# Changing a nanobody against a CheY-like receiver domain

The target was a CheY chemotaxis protein, or CheY-like receiver domain, from Chitinophagaceae.

Target sequence: MTTPYEPGQVLRILIAEDDIDDQEILGETLDKLHPAAEVVMVSNGLKAVKNLEASSDDALPNLMILDYNMPELNGEQVLEALSGHPRYNRIYKVVLSTSSSPYYKSACLALGAHGYHTKPTSFIEFEELISALLEACTNHQF

Starting nanobody, numbered sequentially rather than by an antibody scheme: QVQLQESGGGLVQPGGSLRLSCAASGTDLSLYLTGWYRQAPGKERELVASITSIGIAEYAESVEGRFTISRDNVKNTLYLQMNSLKPEDTAMYYCRDFPRDSWGQGTQVTVSS

Every structure and effect we will discuss was predicted by computer, and none was measured.

1. Our first step combined Y32F, F98M and P99I. The nanobody's Tyr32 lay against target Arg87, while its Phe98 and Pro99 rested on target Ala54. Predicted binding was far weaker, so the starting sequence remained the working design. No reliable pose emerged, and we could not single out a cause.

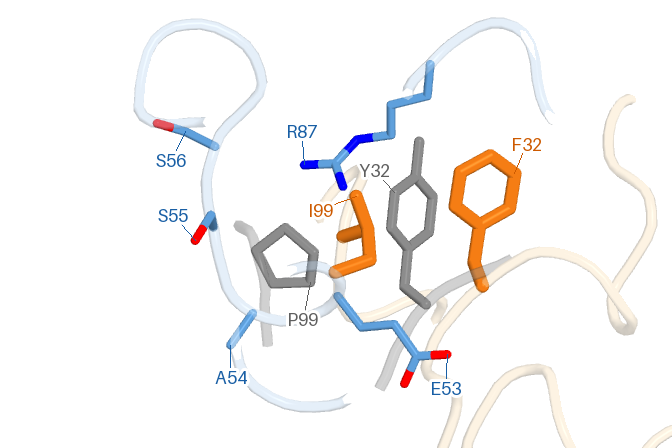
P99I and Y32F near target Ala54 and Arg87, with old side chains gray, new ones orange and target residues blue. In every panel, a dashed line is a polar contact in that particular model; the description keeps to bonds found in a majority of the models.

2. Next came Y32F with P99A, again changing residues that touched target Arg87 and Ala54. This pair was predicted to bind better and became the working design. Both contacts survived. Alanine may have relaxed the CDR3 backbone, though the benefit could also have come from removing the tyrosine hydroxyl.

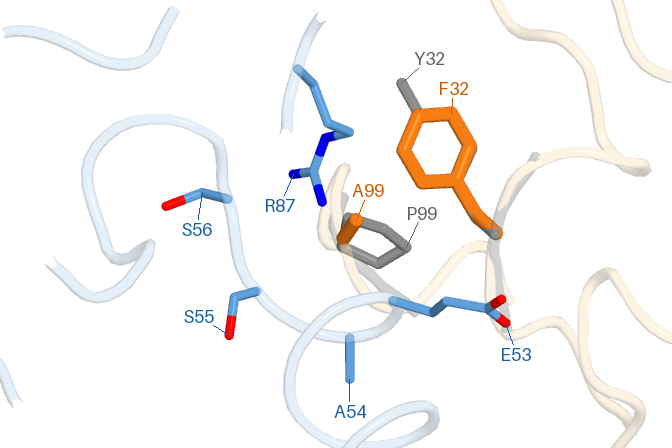
P99A and Y32F near target Ala54 and Arg87.

3. L33P, I54A and F98L reached into all three loops. The nanobody's Leu33 touched target Lys50 and hydrogen-bonded through its backbone to Glu53; its Ile54 met target Leu73 and Ala81, and its Phe98 met target Ala54. The combination was computed to be highly unfavorable. The complex became uncertain, perhaps partly because proline lacks a backbone hydrogen to donate.

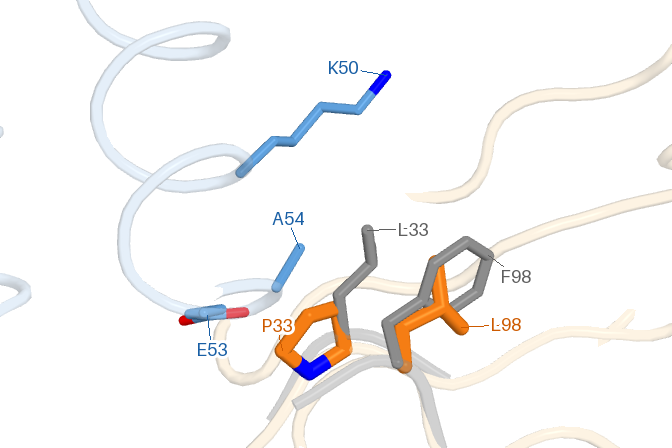
L33P and F98L laid onto the earlier pose, beside target Lys50, Glu53 and Ala54.

4. This step made L31H, T52K and A99T. The leucine had rested on target His85, the threonine had grazed target Leu46, Lys50 and Glu53, and the alanine had touched target Ala54. The variant was predicted to bind much worse. It had no dependable placement; a positive charge beside target Lys50 was one possible reason.

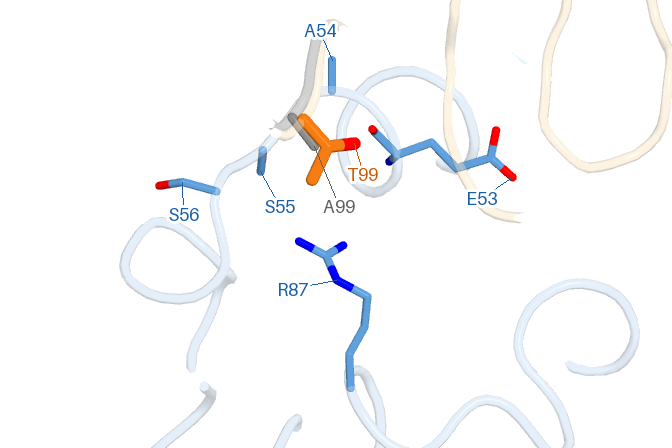
A99T superimposed on the earlier pose, near target Ala54, Ser56 and Arg87.

5. Then came L33I, S53D and I54E. The nanobody's Leu33 and Ser53 both hydrogen-bonded to target Glu53, and its Ile54 lay on target Leu73 and Ala81. Predicted binding was much weaker, with no convincing pose. An acid facing glutamate and another facing a nonpolar patch were both plausible liabilities.

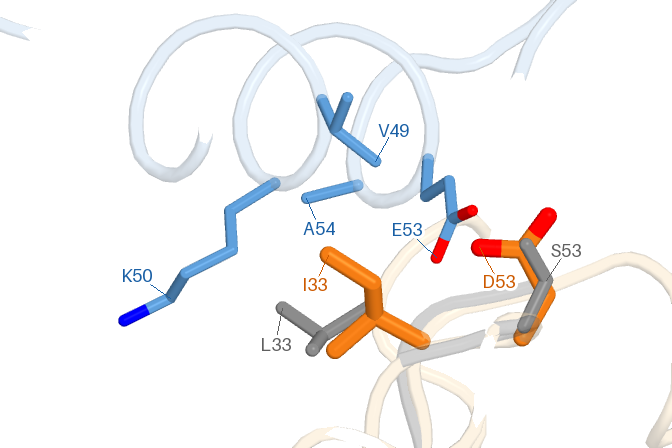
L33I and S53D laid onto the earlier pose, near target Lys50 and Glu53.

6. T52R was a single change, at the threonine that skimmed target Leu46, Lys50 and Glu53. It was computed to be strongly unfavorable, and the nanobody could no longer be placed reliably. Arginine's length, or its charge beside target Lys50, probably suited this spot poorly.

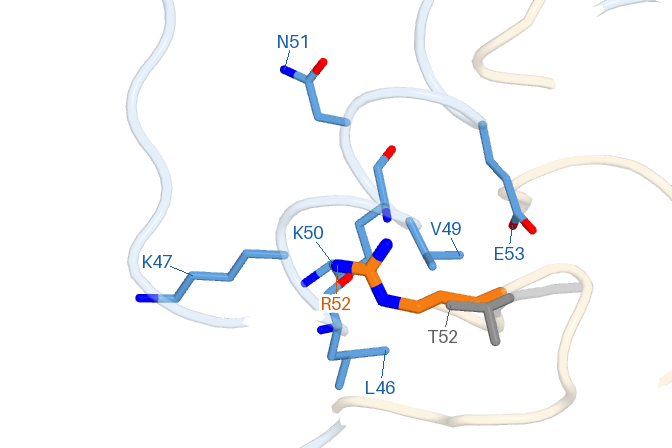
T52R superimposed on the earlier pose, beside target Leu46, Lys50 and Glu53.

7. L31S came with two reversals, F32Y and A99P. The outgoing residues touched target His85, Arg87 and Ala54, respectively. The result was predicted to bind far worse. Tyrosine still met Arg87 and proline touched Ala54 and Ser55, but serine only brushed target Glu53 and Tyr88. Losing leucine's packing may have compounded the cost of undoing step 2.

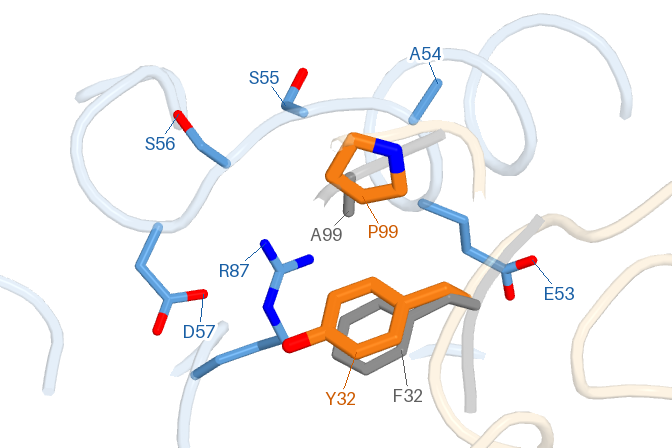
A99P and F32Y near target Ala54, Ser55 and Arg87.

8. F32H and T52L replaced the ring on target Arg87 and the threonine just reaching target Leu46, Lys50 and Glu53. Predicted binding was weaker. Histidine kept the Arg87 contact and leucine settled against all three neighbors. However, the nanobody's Leu33 lost its backbone-to-backbone bond with target Glu53 and replaced its Ala99 against target Ala54, a shift that may have offset the added packing.

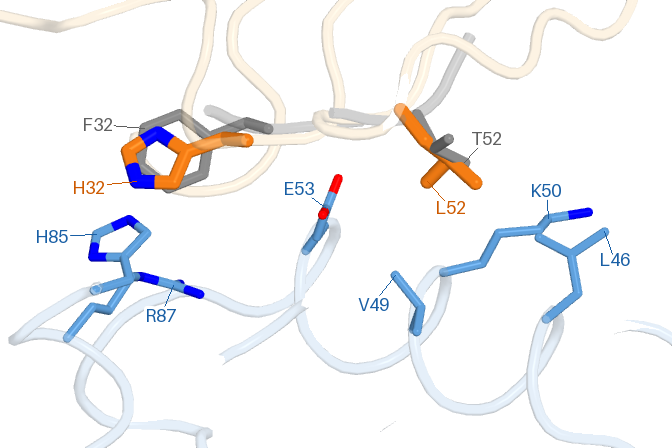
T52L and F32H among target Leu46, Lys50, Glu53 and Arg87.

9. Here F32H stood alone, changing only the ring against target Arg87. It was computed to be unfavorable. That contact remained, but target Ala54 again passed from the nanobody's Ala99 to its Leu33, which lost a hydrogen bond to target Glu53. Histidine alone could therefore have accounted for the previous decline.

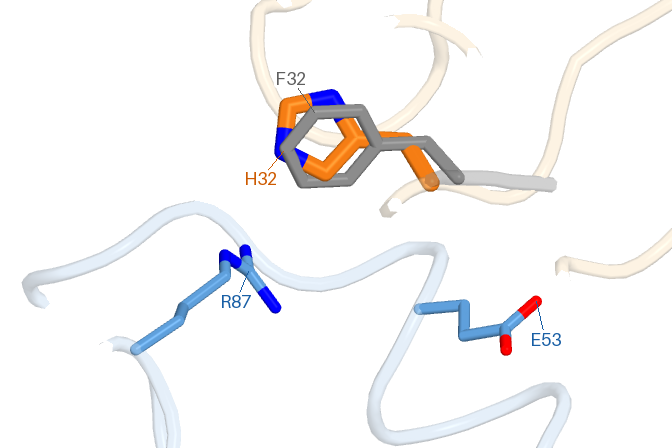
F32H beside target Glu53 and Arg87.

10. Now F32H and T52L were joined by R100T. The phenylalanine touched target Arg87, and the threonine grazed target Leu46, Lys50 and Glu53. The nanobody's Arg100 formed a salt bridge with target Asp57 but also sat near target Arg87. Predicted binding was stronger, and all three changes entered the working design. The new leucine packed against all three neighbors, histidine only brushed target Glu53 and Arg87, and Thr100 made no lasting contact. Only R100T distinguished this from step 8, suggesting that relieving repulsion between the arginines outweighed losing the salt bridge.

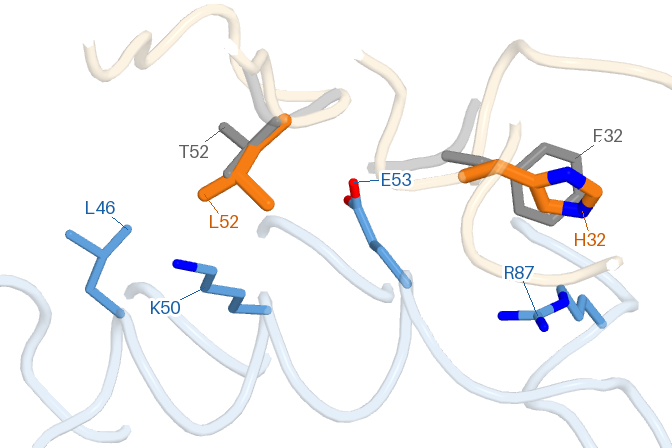
T52L and F32H with target Leu46, Lys50, Glu53 and Arg87.

11. L31V and L52Y changed two leucines, the first on target His85, Arg87 and Tyr88, the second on target Leu46, Lys50 and Glu53. The pair was predicted to bind much worse. Valine retained only His85, and tyrosine lost Leu46. Although the nanobody's Ala99 gained contacts, its Leu33 lost target Lys50 and the backbone bond to Glu53. Leucine's shape apparently fitted better at one or both sites.

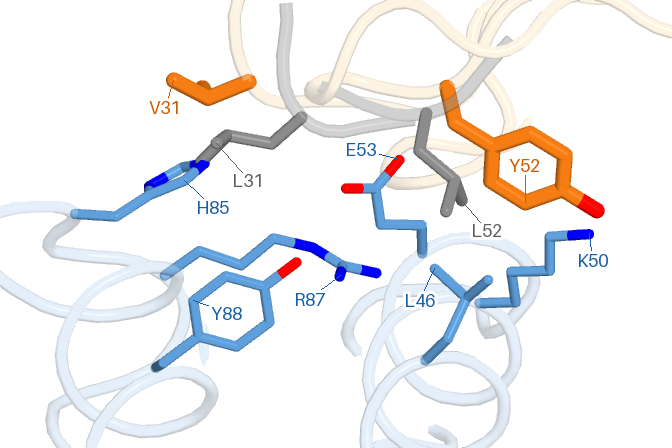
L52Y and L31V near target Leu46, Lys50, Glu53 and His85.

12. With L31E and S53P, we saw changes to the leucine on target His85, Arg87 and Tyr88 and the serine bonded to target Glu53. These were computed to be very unfavorable, leaving no trustworthy pose. Proline lacks both of serine's hydrogen-bond donors, and glutamate may have replaced leucine's nonpolar surface poorly.

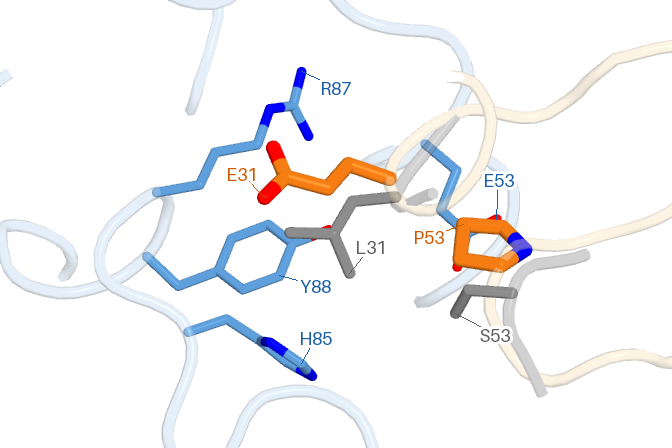
L31E and S53P laid onto the earlier pose, near target Glu53, His85 and Arg87.

13. T34V changed a CDR1 threonine with no persistent target contact. The variant was predicted to bind better and became the working design. Valine made no persistent contact either, so the contacts did not explain the gain. Exchanging a hydroxyl for a methyl group might have improved packing within the nanobody.

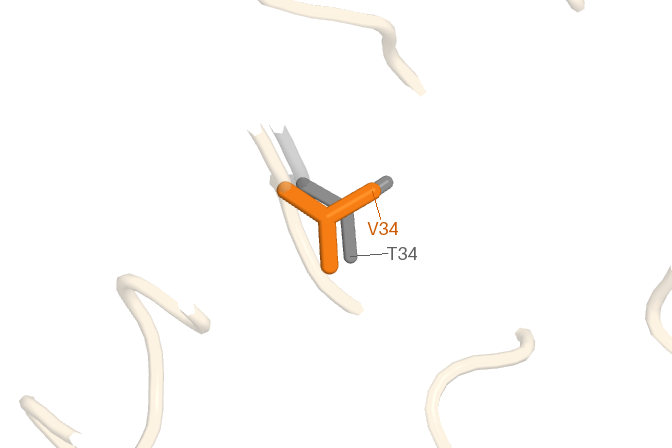
T34V, with no target residue close enough to be drawn.

14. The next changes were L31K, L52N and A99K. The nanobody's Leu31 touched target His85 and Arg87, its Leu52 covered target Leu46, Lys50 and Glu53, and its Ala99 now shared a backbone hydrogen bond with target Ser56. Predicted binding was far weaker, and the arrangement was uncertain. Lost nonpolar packing and added positive charge near target Arg87 could both have contributed.

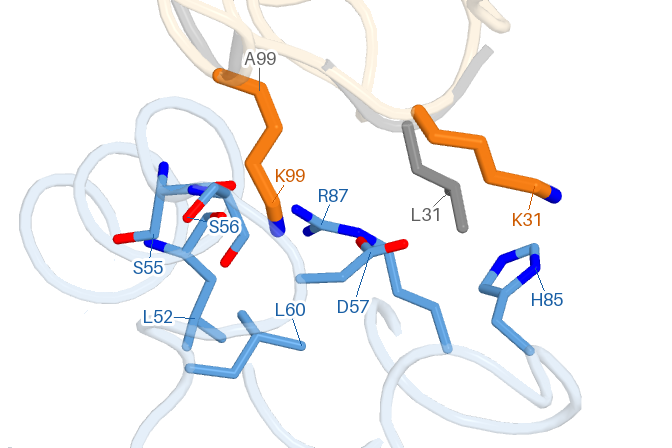
A99K and L31K superimposed on the earlier pose, near target Ser56, His85 and Arg87.

15. A99N changed only the alanine whose backbone bonded to target Ser56. This was computed to be highly unfavorable. Asparagine bonded instead to the backbone of target Glu53 and Ser55. Accommodating the larger side chain probably disrupted the original backbone pairing.

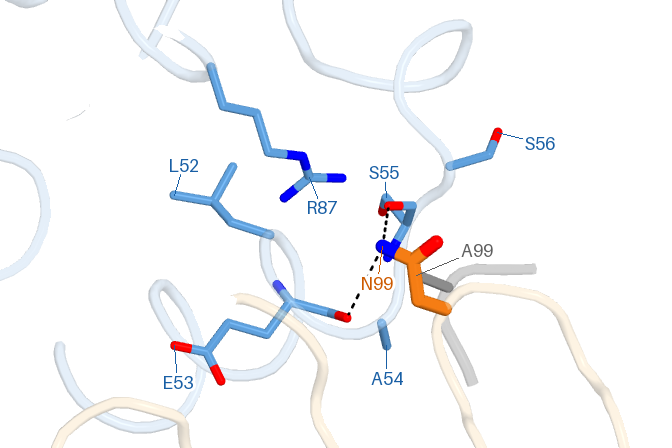
A99N beside target Glu53, Ser55 and Ser56.

16. L33K and A99I followed. The leucine lay across target Lys50, Glu53 and Ala54, with a backbone bond to Glu53, while the alanine paired with target Ser56. The design was predicted to bind far worse and had no reliable pose. Lysine may have repelled target Lys50, and branched isoleucine may have crowded the target's loop.

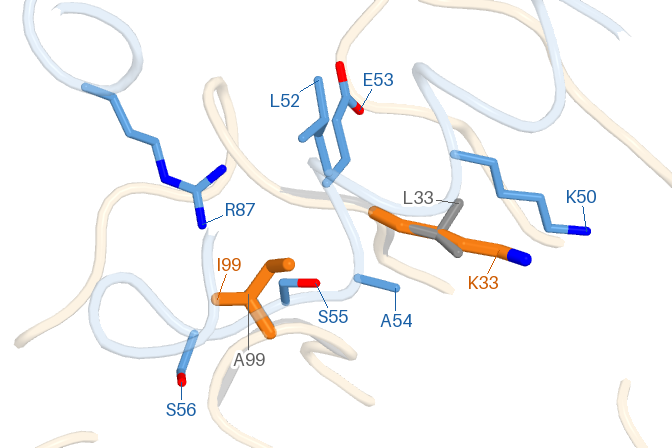
L33K and A99I laid onto the earlier pose, near target Lys50, Glu53 and Ser56.

17. L33Y and S53K replaced two residues hydrogen-bonded to target Glu53. Predicted binding was much weaker, with no clear placement. Although lysine could in principle attract glutamate, the larger side chains may have prevented the close approach those hydrogen bonds needed.

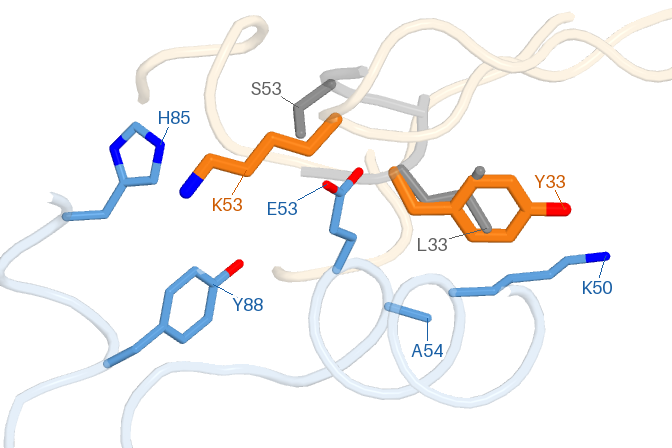
L33Y and S53K superimposed on the earlier pose, near target Lys50, Glu53 and Ala54.

18. A99Q returned to the alanine paired with the backbone of target Ser56. The change was computed to be strongly unfavorable. Glutamine bonded to the backbone of target Glu53 and both touched and hydrogen-bonded to target Arg87, but the Ser56 bond disappeared. As with asparagine, new side-chain bonds apparently could not compensate.

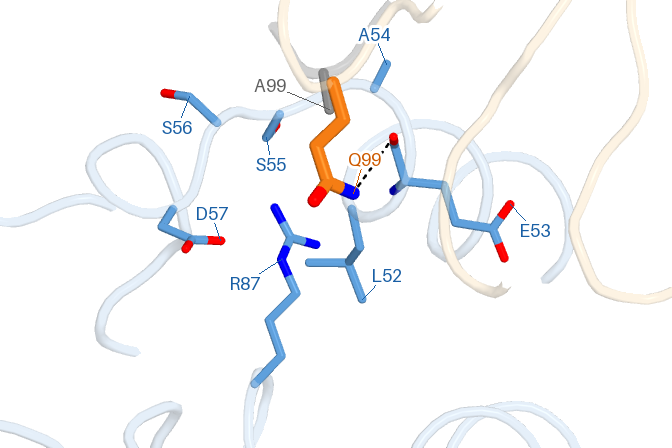
A99Q beside target Glu53, Ser56 and Arg87.

The best design was thus the one from step 13, carrying Y32H, T34V, T52L, P99A and R100T. It was predicted to bind far better than the starting nanobody, with a confidently modelled interface.

Final sequence: QVQLQESGGGLVQPGGSLRLSCAASGTDLSLHLVGWYRQAPGKERELVASILSIGIAEYAESVEGRFTISRDNVKNTLYLQMNSLKPEDTAMYYCRDFATDSWGQGTQVTVSS

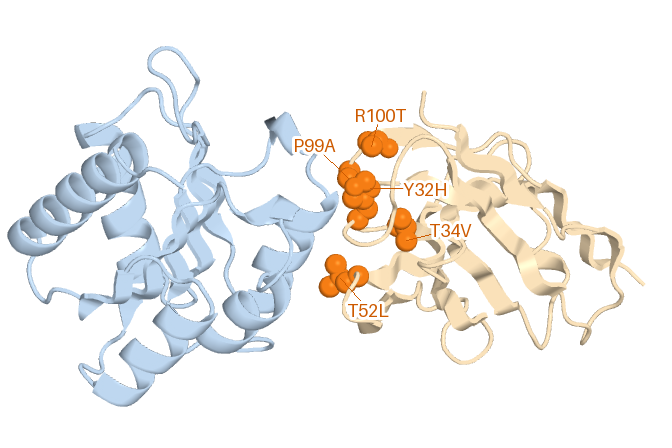
The final complex, with the target pale blue, the nanobody pale orange and side chains that differ from the start as orange spheres.

So what did this target want? The predictions favored medium-sized nonpolar side chains on the nanobody: Leu31 against target His85 and Arg87, and Leu33 and Leu52 along the target helix bearing Lys50 and Glu53. The nanobody's Ile56 and Phe98 extended that packing to target Leu46 and Ala54. Its Ser53 and the backbone of its Leu33 held target Glu53, while its Glu58 formed a salt bridge with target Lys50.

They also favored a small alanine at nanobody position 99, pairing with the backbone of target Ser56, along with neutral threonine at 100 and valine at 34. The nanobody's His32 was carried along without showing a benefit of its own. The predictions argued against larger side chains at 99 and positive charge near target Lys50 or Arg87. More tentatively, since those changes came in groups, they argued against replacing the nanobody's Leu31, Leu33 or Ser53.